Substitutions in a minibinder against a DUF4404 family protein

A phenylalanine stands out on a helix of the target, a DUF4404 family protein from Chloroflexota. A methionine and a leucine lie near it, with acidic and polar residues around this hydrophobic patch.

Target sequence: MADYKTLLQQLEGDLSKLAAASLDEDSRELVEGMREDIQDVLSSEAVPGFFSQRLSFFAMEFEADHPQLTALANQVINALSNMGI

Starting binder, 63 residues: MPEREYERERREYGSLVSPEWARRAAFALAFIRAIPDPRLRERFFRRLLDRFRAEVAAARAAQ

Computed backbone of the complex, before any changes:
């Protein structure tokens, strides 16, 4: 099982590329909020409340257009679930 | 009132979506309900409702 911090670093990198693309306002809000949460986890090692839940909504929103990115988000959700989060 | 529409349609059509989709939607719903800004919360509920309706439509087309 891949370490969840490695998955988060991969996800953050991919999200930075997505944030550079043209996004509507709601999609940008979701992506930027998720990037902030990931950066907090990586820097403080504390997982914010509703982090997995935000990831789940992200995966649902982006599945059609970004299936590899949403697969990565789901791997993070599974890793967190295995840790009891 | 997308939250009320979602709850009504989930009760009526929720059996058409896969258990995996339903679980992920329940996680997403918990996040959306926790959003403090009511305008953002309503817009995100609209998006969840749109995804649910698309999933139901896809299930009906496969039948």
């Amino acid at each position: 099982m891949a370490d969840y911090k490695t998955l988060l670093q991969q996800l953050e990198g991919d999200l930075s590329k997505l944030a550079a693309a043209s996004l509507d306002e709601d999609s940008r809000e979701l992506v930027e909020g998720m990037r902030e949460d990931i950066q907090d986890v990586l820097s403080s090692e504390a997982v914010p409340g509703f982090f997995s839940q935000r990831l789940s909504f992200f995966a649902m929103e982006f599945e059609a257009d970004h299936p590899q990115l949403t697969a990565l988000a789901n791997q993070v959700i599974n890793a967190l679930s295995n840790m009891g989060i | 009132m997308p939250e009320r529409e979602y709850e009504r349609e989930r009760r009526e059509y929720g059996s058409l979506v896969s258990p995996e989709w339903a679980r992920r939607a329940a996680f997403a719903l918990a996040f959306i309900r926790a959003i403090p800004d009511p305008r953002l919360r309503e817009r995100f509920f609209r998006r969840l409702l749109d995804r649910f309706r698309a999933e139901v439509a896809a299930a009906r087309a496969a039948q």

The binder's second and third helices face target Phe57 and its neighbors. Each step makes substitutions in the parent, the best binder so far. All structures here are predicted, and the binding outcomes are computed from them rather than measured.

Problem 1. What does Arg24Tyr/Ala25Val/Leu40Met do to the starting binder?

Solution. It is predicted to bind far worse. In the parent, Arg24 hydrogen-bonds to target Ser56 and Asn74, Ala25 touches target Met60, and Leu40 meets target Glu29. The variant cannot be placed reliably, so its contacts are unknown and no single substitution can be blamed.

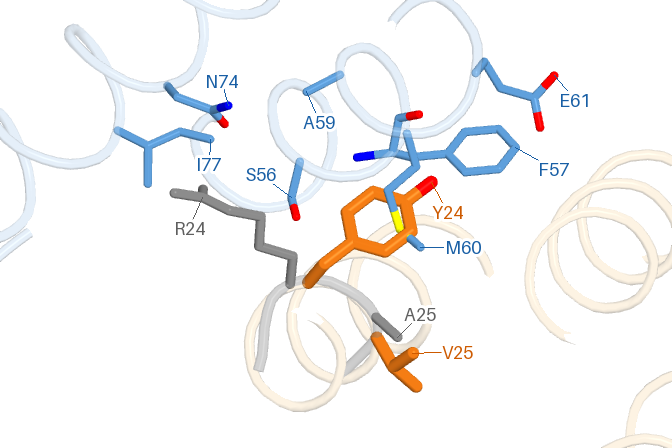
Arg24Tyr/Ala25Val overlaid on the parent's pose, with old side chains gray, new ones orange, and target residues, including Ser56, Met60 and Asn74, blue. Each close-up shows one of several predicted models, with close polar atoms joined by dashes; the discussion ignores those that don't recur across predictions.

Problem 2. How does Arg24Lys fare alone?

Solution. It scores far below the parent. Lysine keeps the positive charge but lacks arginine's broad hydrogen-bonding head, which may matter beside target Asn74 in this parent. The modelled complex is too uncertain to confirm that.

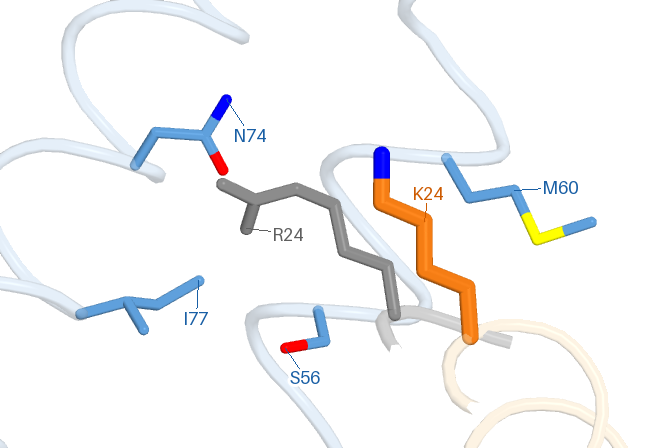
Arg24Lys beside target Ser56, Met60 and Asn74.

Problem 3. What follows from Arg24Leu/Phe27Tyr/Arg47Lys?

Solution. A large predicted loss follows. The parent's Phe27 lies along target Ser52, Gln53 and Ser56, while its Arg47 forms salt bridges with target Asp24, Asp26 and Glu61. Replacing both arginines could disturb polar contacts on both helices, but no dependable structure emerges and the effects cannot be separated.

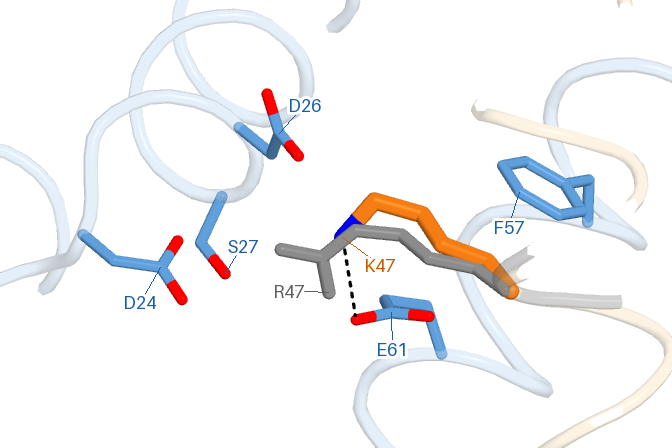
Arg47Lys among target Asp24, Asp26 and Glu61.

Problem 4. How does Phe31Leu/Leu48Ile/Arg51Asp compare with the parent?

Solution. It is computed to be strongly unfavorable. The parent's Phe31 nestles among target Leu30, Gln53, Arg54 and Phe57, Leu48 touches target Met60, and Arg51 pairs with target Glu61. Leucine may underfill the ring's space and aspartate may repel the glutamate, though the variant's placement is unresolved.

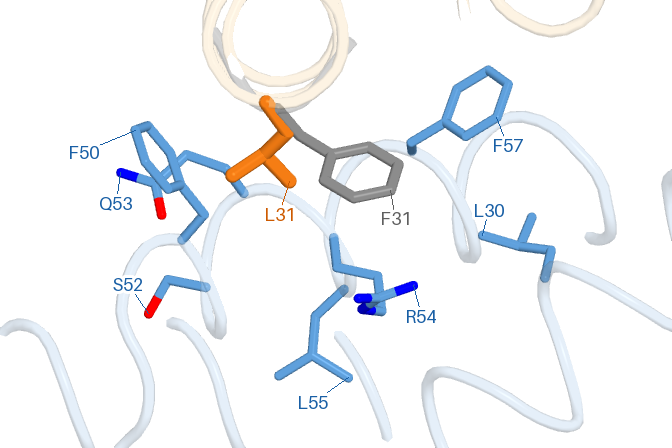
Phe31Leu overlaid on the parent's pose, with target Leu30, Gln53, Arg54 and Phe57.

Problem 5. What is the effect of Phe44Asn/Arg47Gln?

Solution. The pair is expected to reduce affinity sharply. Both original side chains rest against target Asp26 and Phe57. The amides offer neither an aromatic face nor a positive charge, a plausible reason why no clear binding arrangement appears.

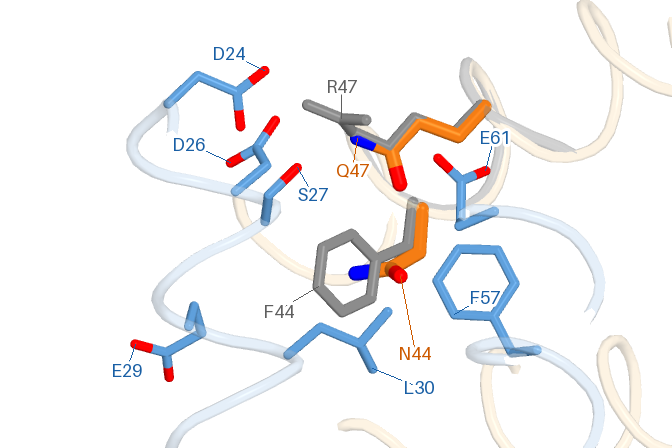
Phe44Asn/Arg47Gln overlaid on the parent's pose, with target Asp26, Leu30, Phe57 and Glu61.

Problem 6. Where does Trp21Tyr/Arg24Lys stand?

Solution. It scores far below the parent, without a trustworthy complex. Binder Trp21 normally covers target Met60, and tyrosine has a smaller ring. Since Arg24Lys alone already gives a large predicted loss, this step says little about the tyrosine.

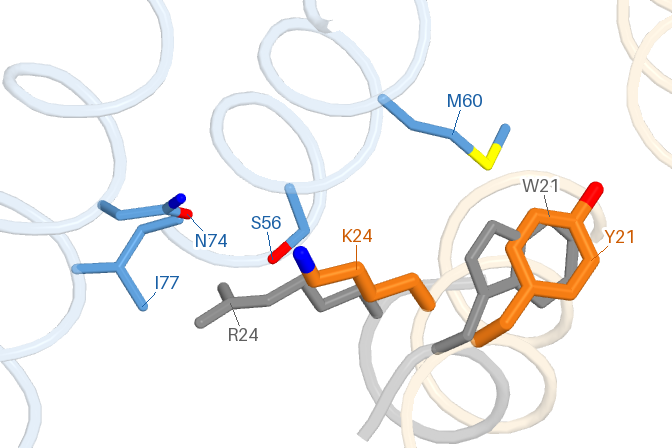
Trp21Tyr/Arg24Lys near target Ser56, Met60 and Asn74.

Problem 7. What does Arg47Ile do by itself?

Solution. The variant is predicted to bind far worse. Its position on the target is uncertain, but a short, uncharged isoleucine cannot reproduce the arginine's salt bridges. This acidic edge probably suits a long cationic side chain that can also lie across target Phe57.

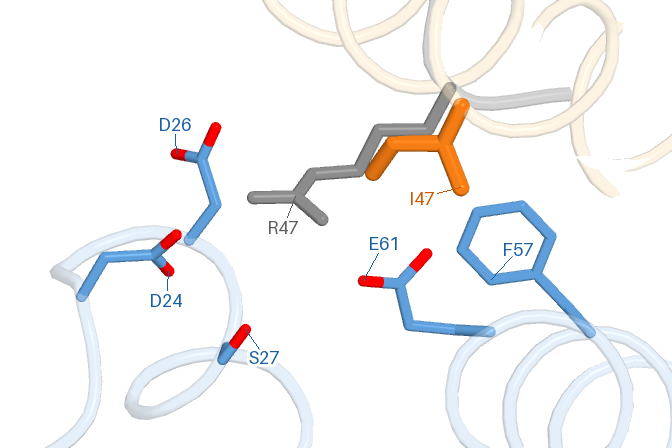
Arg47Ile with target Asp24, Asp26, Phe57 and Glu61.

Problem 8. How does the binder respond to Ala25Leu/Phe31Leu/Ala34Tyr?

Solution. The result is a large predicted loss. Binder Ala25 and Ala34 sit against target Met60 and Phe50, respectively, so bulkier replacements might crowd the interface while Phe31Leu removes a central ring. With no reliable model, either explanation remains a guess.

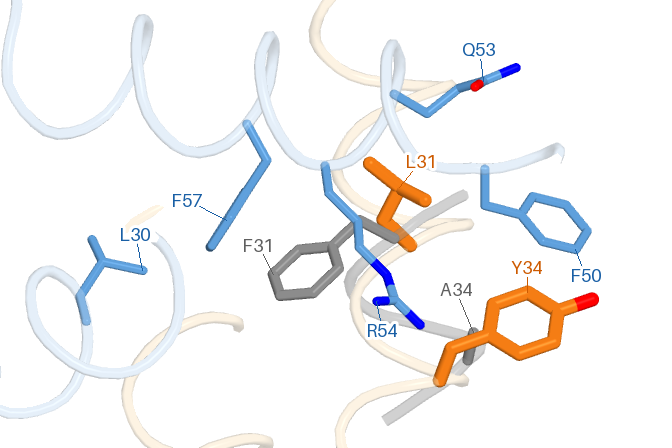
Phe31Leu/Ala34Tyr beside target Leu30, Phe50 and Phe57.

Problem 9. What comes of Trp21Val?

Solution. It is computed to be strongly unfavorable, and the docking is left in doubt. Valine probably cannot cover target Met60 as tryptophan does, since a broad aromatic face is a good partner for methionine's sulfur-bearing side chain.

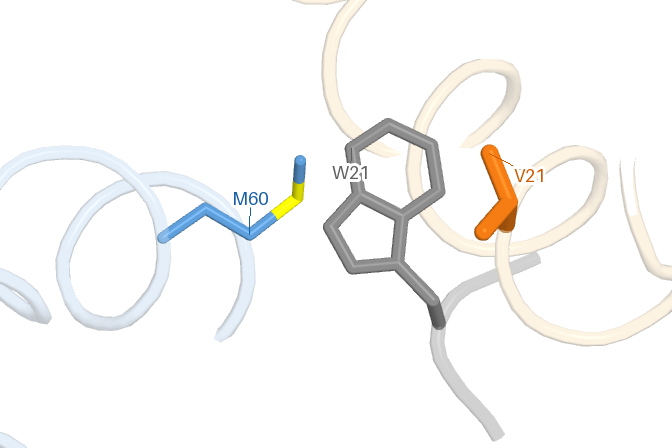
Trp21Val next to target Met60.

Problem 10. What comes of Ala34Ser?

Solution. It is predicted to bind better and becomes the parent. Serine stays small and keeps alanine's contact with target Phe50. Elsewhere, binder Arg47 gains a hydrogen bond to target Ser27 and loses its salt bridge to target Asp26, while binder Leu40 leaves target Glu29. These mixed shifts do not clearly explain the gain.

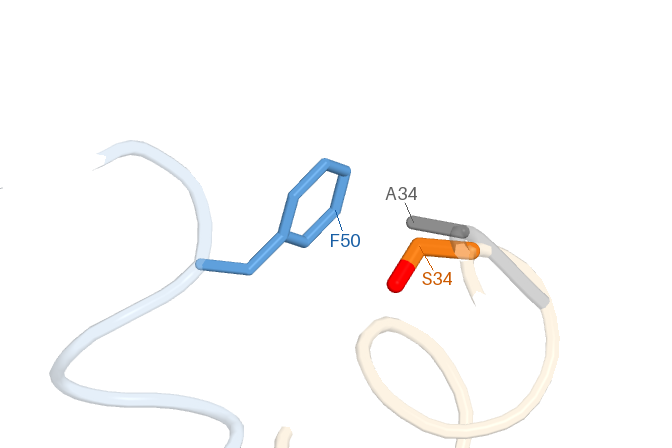
Ala34Ser next to target Phe50.

Problem 11. How does Phe27Thr fare?

Solution. It scores below the parent. Threonine still touches target Gln53 and Ser56 but no longer reaches target Ser52. Binder Arg47 recovers its salt bridge to target Asp26 yet slips off target Phe57, and binder Ala25 and Arg51 lose target Met60. The lost packing seems to outweigh the added polar contacts.

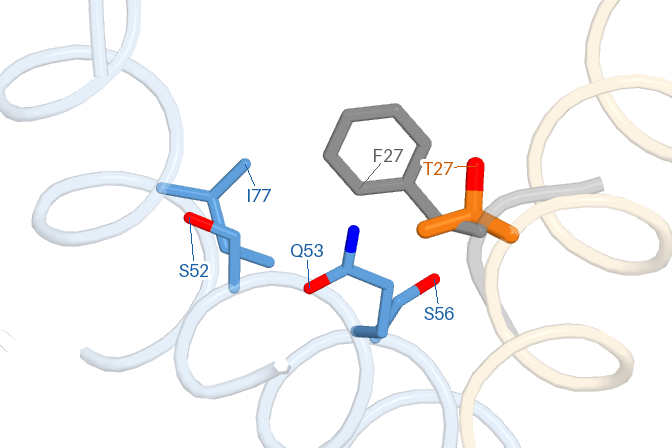
Phe27Thr along target Ser52, Gln53 and Ser56.

Problem 12. What does Phe45Met/Arg51His do?

Solution. The pair is expected to enhance affinity and is carried forward. In this parent Arg51 only leans on target Met60, whereas His51 also contacts and hydrogen-bonds to target Glu61. Binder Leu40 regains target Glu29, although binder Arg24 and Ala25 lose target Met60. Binder position 45 makes no lasting contact before or after, so histidine is the more visible change, but neither substitution is tested alone.

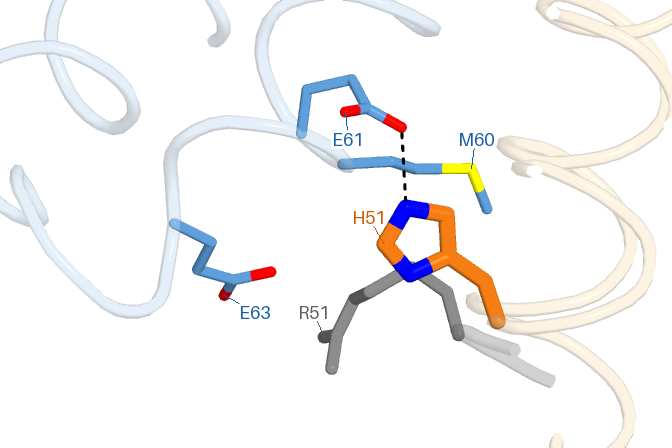
Arg51His with target Met60, Glu61 and Glu63.

Problem 13. Where does Arg24Lys/Ala30Val/Phe44Tyr stand?

Solution. It is predicted to bind far worse. Binder Lys24 keeps a backbone hydrogen bond to target Ser56 but lacks the salt bridge to target Glu63 that arginine makes in this parent. Binder Val30 presses on target Phe50 and Gln53, which alanine only grazes. Binder Tyr44 hydrogen-bonds to the backbone of target Asp26 but loses target Leu30. Its hydroxyl may draw the ring off the hydrophobic patch, though any of the three could be responsible.

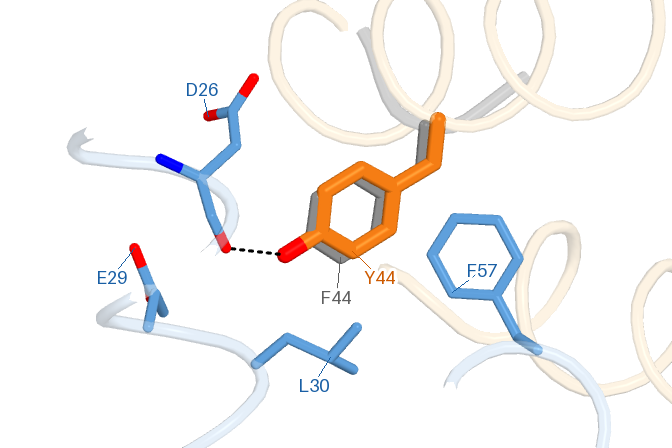
Phe44Tyr among target Asp26, Leu30 and Phe57.

Problem 14. What is the effect of Arg43Glu/Leu48Phe/His51Tyr?

Solution. It brings a large predicted loss, with no credible arrangement of the chains. The parent's Arg43 forms a salt bridge with target Asp26, which glutamate would likely repel. Larger side chains at binder positions 48 and 51 might also crowd target Met60 and Glu61.

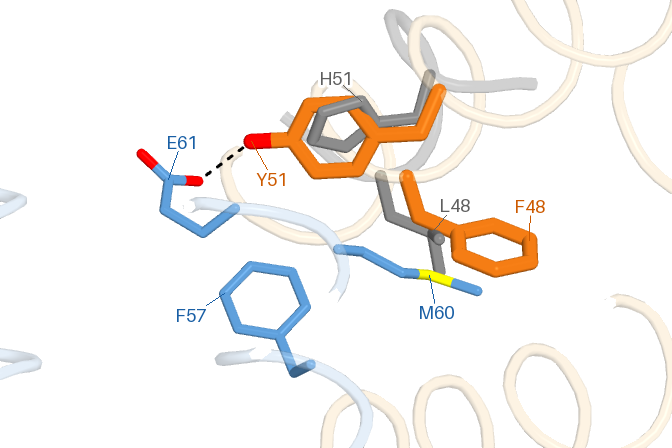
Leu48Phe/His51Tyr beside target Phe57, Met60 and Glu61.

Problem 15. How does Phe27Thr/Ala28Gln/Phe31Asp compare?

Solution. It scores far below the parent, and its contacts cannot be read with confidence. Binder Ala28 and Phe31 both lie against target Phe57, where a longer amide and a charged carboxylate would probably fit poorly. Phe27Thr also carries its own predicted loss in an earlier parent.

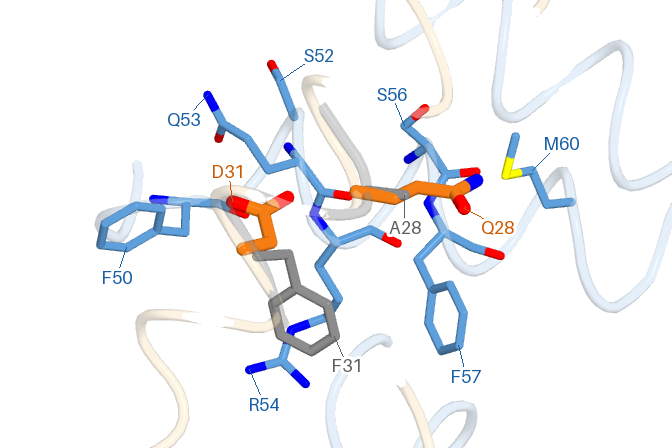
Ala28Gln/Phe31Asp overlaid on the parent's pose, with target Gln53, Arg54 and Phe57.

Problem 16. What follows from Trp21Arg?

Solution. It is expected to reduce affinity greatly. Arginine trades packing against target Met60 for a salt bridge with target Glu63, which also ends up near the like-charged binder Glu55. Binder Ala25 picks up target Met60, but binder Arg24 loses its bond to target Ser56 and binder Arg47 leaves target Phe57. As with valine, tryptophan's broad surface appears hard to replace.

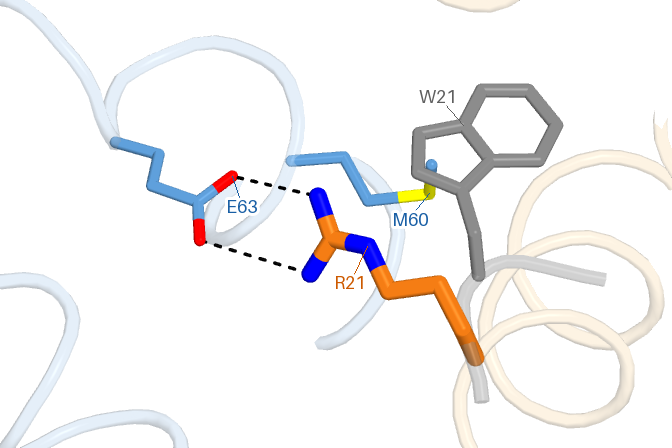
Trp21Arg near target Met60 and Glu63.

Problem 17. How does the binder respond to Arg24Lys/Phe27Tyr/Asp50Glu?

Solution. The combination is computed to be favorable and is kept. Binder Lys24 gives up the backbone bond to target Ser56 and the salt bridge to target Glu63, instead lying against target Ser56 and Met60 and hydrogen-bonding to target Asn74. Binder Tyr27 retains target Ser52 and Gln53, and binder position 50 has no stable contact either way. Every earlier Lys24 variant scores far below its parent, so lysine's effect seems to depend on its surroundings, and no single substitution earns the credit.

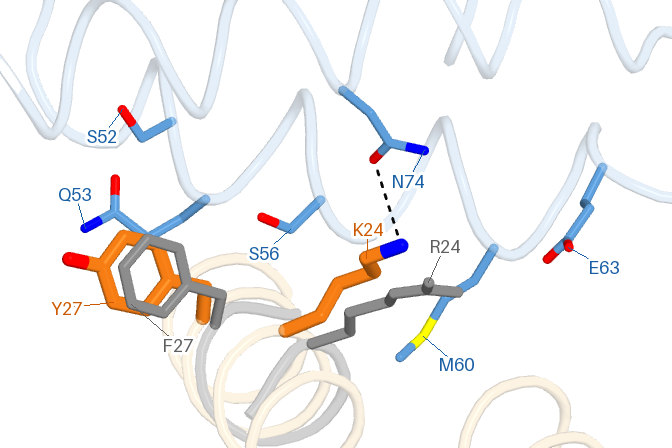
Arg24Lys/Phe27Tyr with target Ser52, Gln53, Ser56, Met60 and Asn74.

The best design overall carries Arg24Lys/Phe27Tyr/Ala34Ser/Phe45Met/Asp50Glu/Arg51His. It is predicted to bind far better than the start, with a confidently modelled interface.

Final sequence: MPEREYERERREYGSLVSPEWARKAAYALAFIRSIPDPRLRERFMRRLLEHFRAEVAAARAAQ

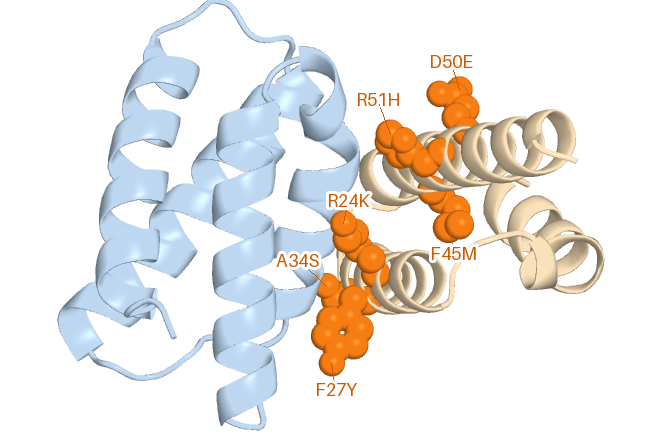
The whole final complex, with the target pale blue, the binder pale orange, and side chains that differ from the start as orange spheres.

The predictions favor a binder that covers the target's hydrophobic patch. Binder Ala28, Phe31, Ile32 and Phe44 surround target Phe57, with both rings also reaching target Leu30, while binder Trp21 and Leu48 cover target Met60. At the acidic rim, binder Arg43 pairs with target Asp26, and binder Arg47 and His51 engage target Glu61. An aromatic ring suits binder position 27, and a small serine suits position 34. Binder position 24 takes a long, positive side chain, with lysine favored only in the final combination.

Single substitutions argue most directly against giving up the binder's Trp21, its Arg47 or its ring at position 27. Combined substitutions suggest, less certainly, avoiding polar groups against target Phe57, acids facing the acidic rim, and extra bulk at close contacts. In these models, a new salt bridge does not make up for lost aromatic packing.